# Designing a Minibinder Against AseR, Mutation by Mutation

AseR is a bacterial transcriptional repressor, a protein that uses a helix-turn-helix fold to bind DNA and switch genes off. The binder is an 85-residue helical minibinder. Structures and outcomes alike come from computational models; nothing here was measured in a laboratory.

Target sequence: MRTTGNNFSLEGGLKALAEPTRLTILALLSKYDQLCVGQLVDALGLPQAGVSQHLRVLRYQGIVKVEREGQWAYYGIVPDRVNQITKKVQDIIKGDCQISKEIIRSLETSTIKHPRHSSENRK

Starting binder sequence: MTLEEMYEAMENMTSKEIVKFLKENADSVSEDKGEIIKYAKEEGWSEDDAKKAIELAIYGKPNEDQAMHIANVFLEALMEYVEEN

Predicted starting complex, target first:
Amino acid sequence: MRTTGNNFSLEGGLKALAEPTRLTILALLSKYDQLCVGQLVDALGLPQAGVSQHLRVLRYQGIVKVEREGQWAYYGIVPDRVNQITKKVQDIIKGDCQISKEIIRSLETSTIKHPRHSSENRK
Amino acid sequence: MTLEEMYEAMENMTSKEIVKFLKENADSVSEDKGEIIKYAKEEGWSEDDAKKAIELAIYGKPNEDQAMHIANVFLEALMEYVEEN
Repeated sequence: MRTTGNNFSLEGGLKALAEPTRLTILALLSKYDQLCVGQLVDALGLPQAGVSQHLRVLRYQGIVKVEREGQWAYYGIVPDRVNQITKKVQDIIKGDCQISKEIIRSLETSTIKHPRHSSENRK
Repeated sequence: MTLEEMYEAMENMTSKEIVKFLKENADSVSEDKGEIIKYAKEEGWSEDDAKKAIELAIYGKPNEDQAMHIANVFLEALMEYVEEN
């Protein structure tokens, strides 16, 4: 069963990606489309519990999906979720991210003088 | 033994070692069967597949692929249990 309303946080997604083994798993899944746990264990040389835990972290953030067929569980990347994470980071950098009015007000009411006039041309 | 203790014992085992461990502790596994099935189902395994994996672990002689499958079912179920408890 898949979660309805996929309300995955940016922080959760970024935390799930911030691990070298999990990035390696994603690279393998990108190259080979779908892999089972056994193939990942063989490739990574890690205990099965460790590989399963990495896959669980990725799955719970919607970054990978599992398809079960008989005794086999096949993992693959969820491209839309990965694109969503990268887009949200890009939106912040491009200045397209909404910033809370309280944060903006605190900045704009600051009494600290900028060495140059912080006029207009922002941004 | 508790499901948490079972998971901690299995963390660094190969699938072959896990099956051996489960068989050596068959009475405890049998007592916990209902809970193991519950958490395997939460991870997406069918009840029938979870039951078959437990039975194969306790009473069967699994080959290498079957041992990997048994280990997968148990590890996923026990990880879910530990996360929730």

The site on AseR is mostly helical, with a strand and a loop along one side. It mixes three kinds of surface. Val37, Gly38, Val41 and Ala49 offer small nonpolar patches. Arg56, Arg59 and Arg68 make one region strongly positive, while Asp42 adds a negative charge elsewhere. Gln48, Ser52, Tyr60, Trp72 and Tyr75 supply polar groups and aromatic rings.

The starting binder meets this site mainly with its fourth helix, helped by Glu43 at the end of helix 2 and Trp45 in the loop that follows. Each design below changes the template, meaning the best design so far, and is compared with it.

## 1. N72Q

Binder residue 72 sits on helix 4, facing the middle of the site, and here asparagine becomes glutamine. The design comes out ahead in the prediction and becomes the template. Asn72 only grazes the target's Val37, Gln48, Ser52 and Ala73. Gln72 settles against Val37 and hydrogen-bonds to Tyr75, and the binder's Glu76 also gains a hydrogen bond to Tyr75. A likely reason is length: glutamine carries the same amide as asparagine on a longer side chain, so it can reach partners that asparagine misses.

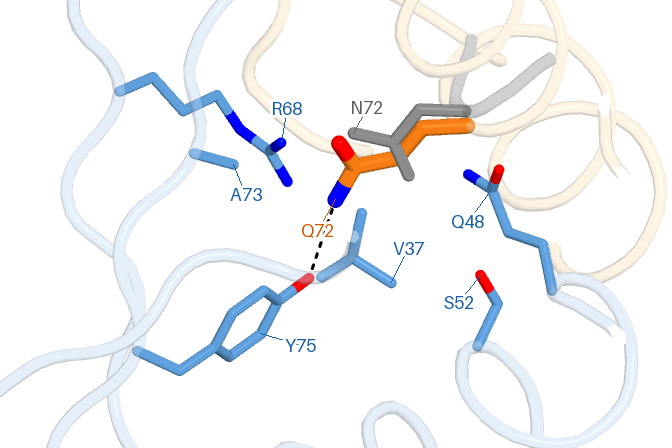
N72Q on the binder, with the old side chain in gray, the new one in orange and target residues Val37, Gln48, Ser52, Arg68, Ala73 and Tyr75 in blue. Here and below, any dashes link polar atoms that lie close in one sampled model; the text follows the consensus of the predictions, so the two can differ.

## 2. M68Y

One turn earlier on helix 4, binder residue 68 lies over the target's Gly38, and this mutation swaps methionine for tyrosine. The result is a predicted gain, so M68Y joins N72Q in the template. Met68 packs against Gly38, while its backbone hydrogen-bonds to Gln48. Tyr68 keeps both contacts, extends the packing to Val41 and adds a hydrogen bond to Asp42. Nearby, Gln72 picks up hydrogen bonds to Gln48 and Ser52, though the binder's Glu64 now lies close to Asp42, which has the same charge. Tyrosine probably suits this spot because it pairs a ring for the nonpolar patch with a hydroxyl for the acid beside it.

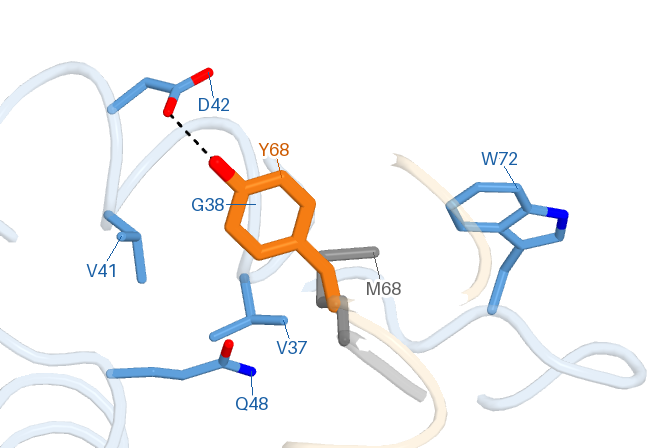
M68Y on the binder, shown with target residues Val37, Gly38, Val41, Asp42, Gln48 and Trp72.

## 3. E35L

Residue 35 is on the binder's helix 2, and the mutation replaces a charged glutamate with a nonpolar leucine. The prediction shows no clear change, and the template stays as it is. Neither side chain makes a steady contact with AseR. That fits the flat result: even a drastic change of chemistry may matter little to binding where the target is out of reach.

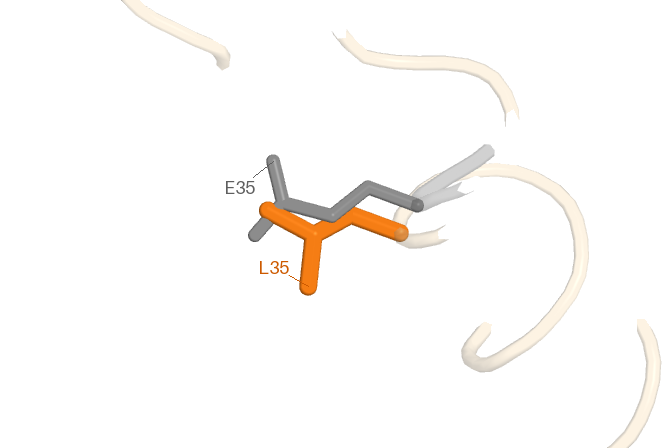
E35L on the binder, at a position with no target residue close enough to be drawn.

## 4. Y68H

This design returns to position 68 on helix 4, replacing the template's tyrosine with histidine. It comes out behind in the prediction, and Tyr68 is kept. His68 still packs on the target's Gly38 and Val41, and the backbone hydrogen bond to Gln48 survives. Its side chain adds another hydrogen bond to Gln48 but loses the one to Asp42. Elsewhere, the backbone of the binder's Glu42 gains a hydrogen bond to the backbone of the target's Met1. These additions do not make up the difference, which suggests that the link to Asp42 is worth more here than a second one to Gln48.

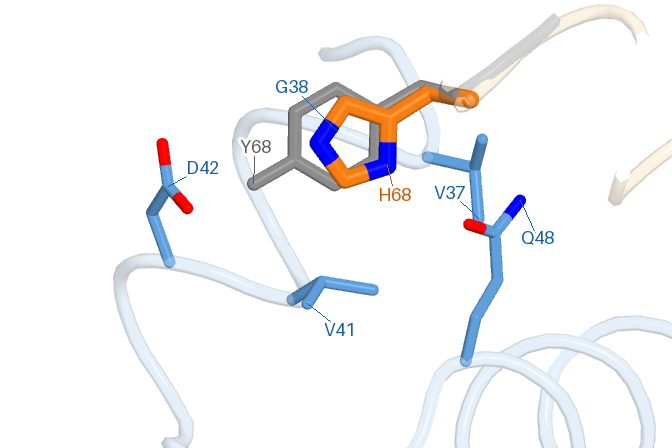
Y68H on the binder, shown with target residues Val37, Gly38, Val41, Asp42 and Gln48.

## 5. Q66L + L75M

Two helix 4 residues change together: Gln66, which lies at the edge of the site near the target's Gln71, and Leu75, which packs on Gln48 and Ala49. The pair brings a large predicted loss, and the template is unchanged. The model gives no trustworthy placement for this design, so its new contacts cannot be described. Leu75 has the more substantial role in the template, but the pair leaves open which mutation does the damage.

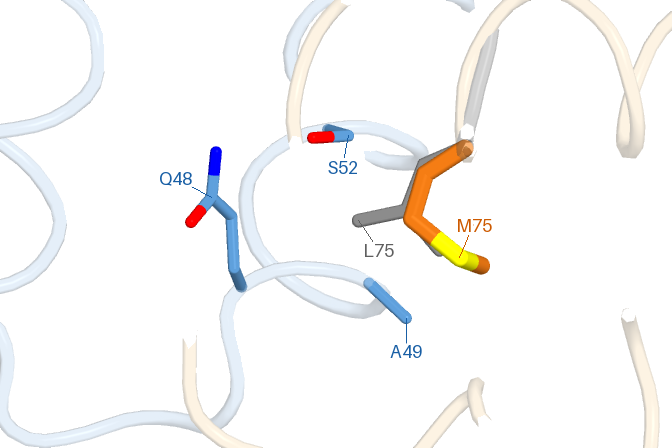
L75M laid onto the earlier design's pose, shown with target residues Gln48, Ala49 and Ser52.

## 6. E43G

Binder residue 43, at the end of helix 2, faces the target's arginines, and this mutation cuts its glutamate back to glycine. A large predicted loss follows, so Glu43 stays in the template. Glu43 forms salt bridges with Arg56 and Arg59 and a hydrogen bond to Tyr60, while its backbone hydrogen-bonds to Arg68. Gly43 retains only that backbone contact. Gln72 also loses its hydrogen bond to Gln48, although Glu64 no longer sits close to Asp42. The simplest reading is that glycine, having no side chain, leaves the positive patch without a negative partner.

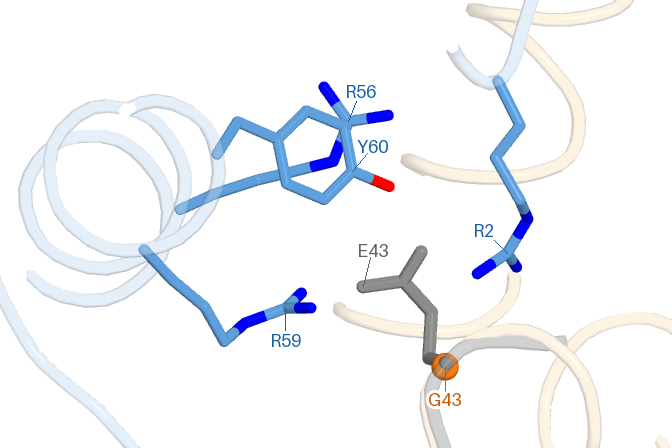
E43G on the binder, shown with target residues Arg2, Arg56, Arg59 and Tyr60.

## 7. E11Q + E64K

Here Glu11 on the binder's helix 1 becomes glutamine, and Glu64 near the start of helix 4 becomes lysine. Together they come out ahead in the prediction, and both enter the template. Residue 11 merely skims the target's Pro47 and Ala49, before and after. At 64 the change is clearer: Glu64 sits near Asp42, a clash of like charges, whereas Lys64 has the opposite charge and touches Asp42 only lightly. Some packing is lost, from Trp45 on Gln71 and from Met79 on Ala49. Removing the repulsion may explain the gain, but neither mutation is tested alone.

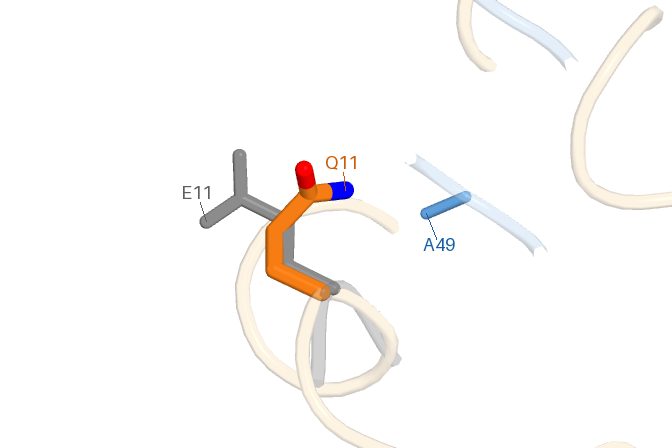
E11Q on the binder, shown with target residue Ala49.

## 8. E83D

Toward the far end of helix 4, binder residue 83 reaches the target's Arg56, and this mutation shortens its glutamate to aspartate. The two designs are nearly level in the prediction, and the template keeps Glu83. The salt bridge to Arg56 is present with either residue. Since aspartate carries the same charge, keeping that charge is probably what matters at this position, more than the length of the side chain.

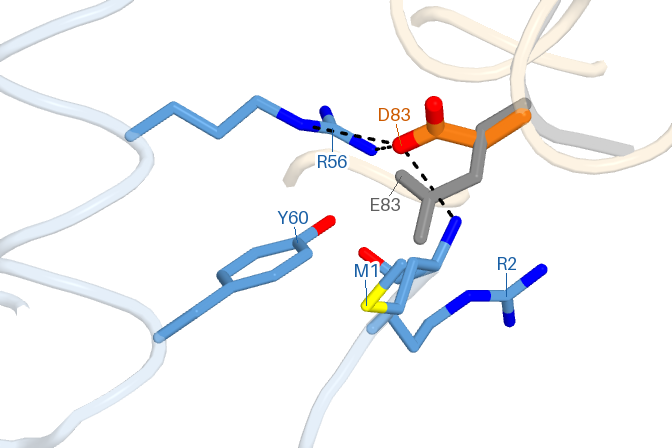
E83D on the binder, shown with target residues Met1, Arg2, Arg56 and Tyr60.

## 9. Y7K + E80D

This design changes Tyr7 on the binder's helix 1 to lysine and Glu80 on helix 4 to aspartate. It falls far behind in the prediction, and neither mutation is adopted. In the template, Tyr7 makes only slight contact with the target's Gln53, while Glu80 forms a salt bridge with Arg56 and a hydrogen bond to Tyr60. The model does not place the new design reliably, so the fate of those contacts is unknown. Aspartate keeps the charge of Glu80 but is shorter; whether that, the new lysine or both cause the loss cannot be told.

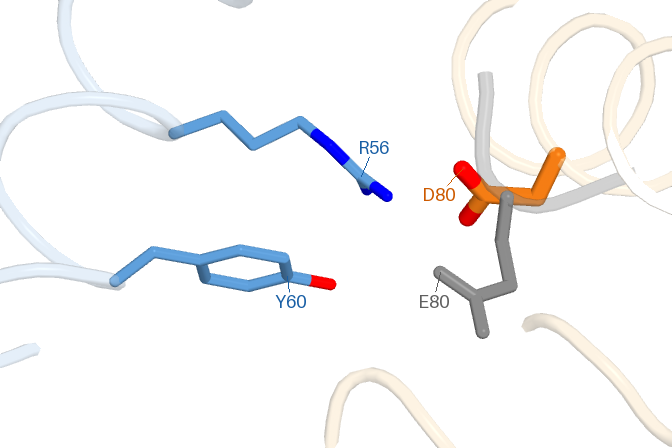
E80D laid onto the earlier design's pose, shown with target residues Arg56 and Tyr60.

## 10. E76R + M79F

Two neighbors on the inner face of helix 4 change at once, Glu76 to arginine and Met79 to phenylalanine. The prediction is a large loss, and the template holds. Glu76 makes a salt bridge with the target's Arg68 and a hydrogen bond to Tyr75; Met79 packs on Ser52, Gln53 and Arg56. Again the model offers no dependable pose. Arginine at 76 would replace an attraction to Arg68 with like charges, a plausible source of trouble, but the part played by phenylalanine remains unknown.

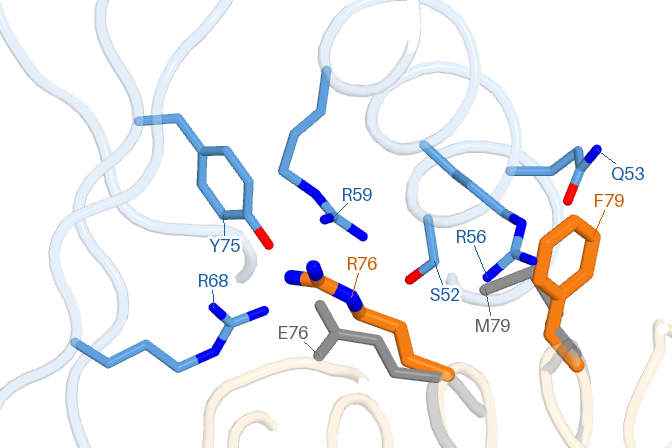
E76R and M79F laid onto the earlier design's pose, shown with target residues Ser52, Gln53, Arg56, Arg59, Arg68 and Tyr75.

## 11. K52F

Residue 52 is on the binder's helix 3, and the mutation exchanges a charged lysine for a large aromatic phenylalanine. This design comes out behind in the prediction, so Lys52 remains. Lys52 has no steady contact with AseR, while Phe52 packs on the target's Gln71. On contacts alone the mutation looks like an improvement, so they do not explain the loss. A new contact is not automatically a useful one.

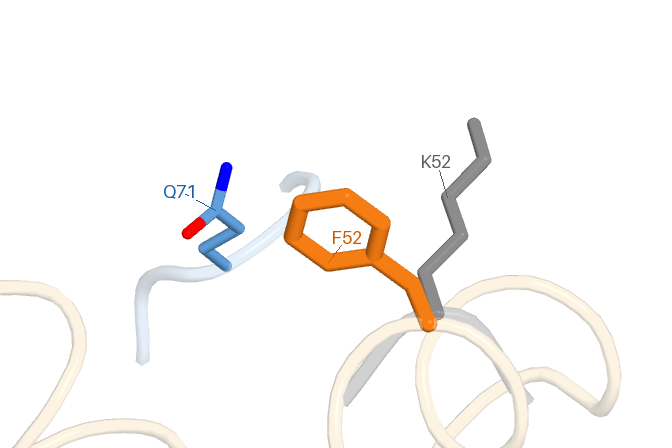
K52F on the binder, shown with target residue Gln71.

## 12. D65L + L75Q

Both mutations are on helix 4: Asp65, which packs on the target's Trp72, becomes leucine, and Leu75 becomes glutamine. The outcome is a large predicted loss, with no change to the template. Leu65 still packs on Trp72. Gln75 holds on to Ala49 but gives up its packing on Gln48, which the binder's Ala71 now touches instead. Gln72 loses its hydrogen bonds to Gln48 and Ser52. Putting a polar side chain where leucine met Ala49 may be part of the problem, though the pair does not separate the two effects.

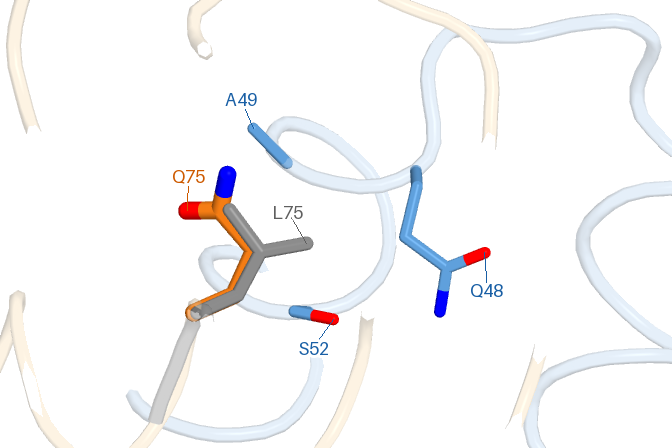
L75Q on the binder, shown with target residues Gln48, Ala49 and Ser52.

## 13. D65N

Position 65 is now changed by itself, from aspartate to asparagine. The prediction barely distinguishes the two, and Asp65 stays. Asn65 packs on the target's Trp72 just as Asp65 does. The two side chains are close in size, and only aspartate is charged, so the negative charge seems to matter little against this aromatic residue.

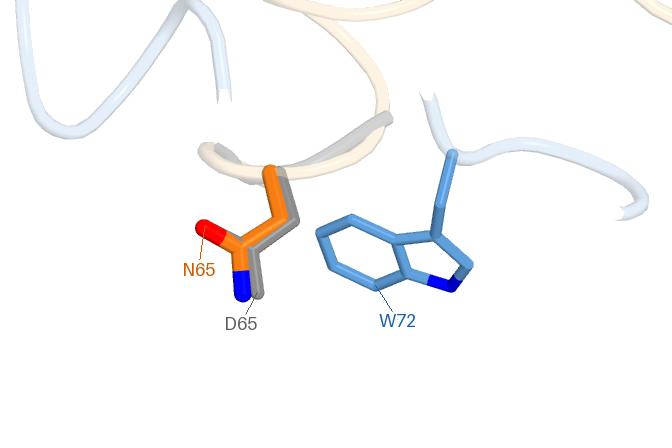
D65N on the binder, shown with target residue Trp72.

## 14. Y68F + L75H

This design takes the hydroxyl off Tyr68, making it phenylalanine, and turns Leu75 into histidine. It lands far behind in the prediction, and the template keeps both original residues. Phe68 packs on the target's Gly38, Val41 and Gln48 and keeps the backbone hydrogen bond to Gln48, but the one to Asp42 is gone. His75 packs on Gln48 and Ala49, as leucine does. Gln72 loses its hydrogen bonds to Gln48 and Ser52, while Glu80 gains packing and a salt bridge with Arg2. Phenylalanine has no polar group to offer Asp42, which may contribute, but the share owed to each mutation is unresolved.

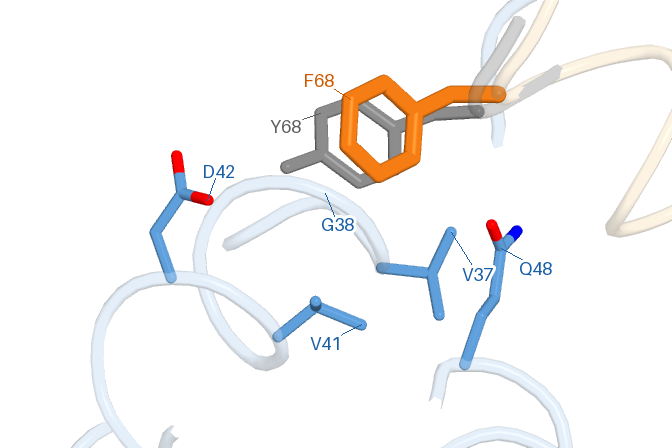
Y68F on the binder, shown with target residues Val37, Gly38, Val41, Asp42 and Gln48.

## 15. L75Y

Leu75 now changes alone, to tyrosine. The predicted loss is large, and leucine stays in the template. Tyr75 on the binder packs on the target's Gln48 and Ala49 and extends to Ser52, while Glu80 gains a salt bridge with Arg2. The design therefore falls behind despite broader contact. Tyrosine is bulkier and more polar than leucine, so a likely reading is that this spot favors a compact, nonpolar side chain over a larger one that touches more.

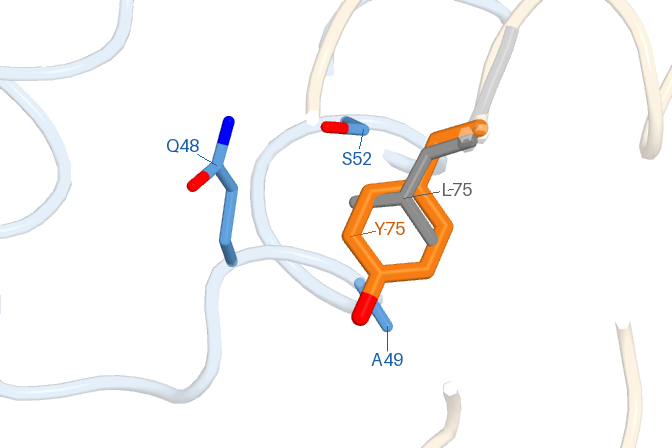
L75Y on the binder, shown with target residues Gln48, Ala49 and Ser52.

## 16. Q11S + E76F

The last design shortens Gln11 on helix 1 to serine and replaces Glu76 on helix 4 with phenylalanine. It suffers a large predicted loss, and the template stands. Ser11 skims the target's Pro47 and Ala49, much as Gln11 does. Phe76 packs on Ser52 and Tyr75 but gives up the salt bridge to Arg68 and the hydrogen bond to Tyr75. Trp45 also loses its packing on Ala73, while Glu80 gains a salt bridge with Arg2. An uncharged ring cannot balance Arg68, which probably counts against it, although the two mutations were not separated.

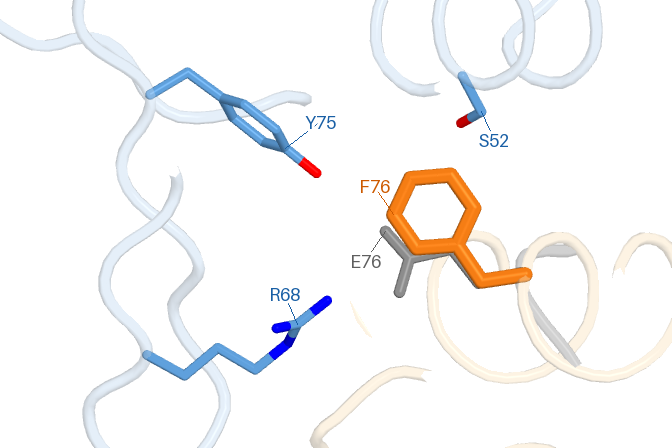
E76F on the binder, shown with target residues Ser52, Arg68 and Tyr75.

## The final design

The best design is the template set by E11Q + E64K, which also carries N72Q and M68Y. Its predicted gain over the starting binder is large, and the model is confident of its interface.

Final binder sequence: MTLEEMYEAMQNMTSKEIVKFLKENADSVSEDKGEIIKYAKEEGWSEDDAKKAIELAIYGKPNKDQAYHIAQVFLEALMEYVEEN

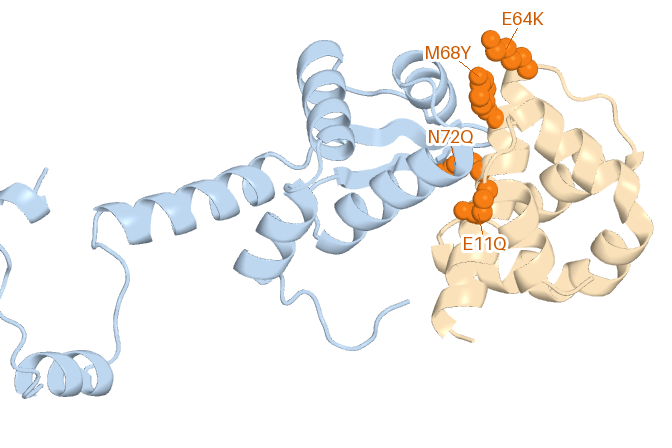
The whole final complex, with the target in pale blue, the binder in pale orange and the side chains that differ from the start as orange spheres.

## What this target wants from a binder

The predictions favor a binder that matches each part of the AseR site with its own chemistry. Against Arg56, Arg59 and Arg68, they favor acidic side chains. Glu43 has the clearest support, since removing its side chain alone is costly. Glu76 and Glu80 make similar contacts, but they were changed only in pairs, so their individual worth is less certain. At 83, glutamate and aspartate do about equally well.

Around Gly38, Val41 and Asp42, position 68 favors tyrosine, which packs and hydrogen-bonds at once; histidine alone does worse, and phenylalanine was tried only in a losing pair. Beside it, glutamine at 72 reaches polar partners that asparagine does not. Near Asp42, a negative charge at 64 is best avoided, although the switch to lysine was tested only together with E11Q.

Position 75, over Gln48 and Ala49, favors leucine. Tyrosine fails there on its own, and methionine, glutamine and histidine each appear in pairs that fall far behind. Met79 packs nearby, but its one test was also in a pair. Position 65 tolerates asparagine against Trp72, and position 35, away from the target, has little influence.

The broader caution is against judging a mutation by how much it touches. Phenylalanine at 52 and tyrosine at 75 both add contact, yet both are predicted to weaken the design. What the predictions favor here is suitable charge, size and polarity at each position, rather than the most contact.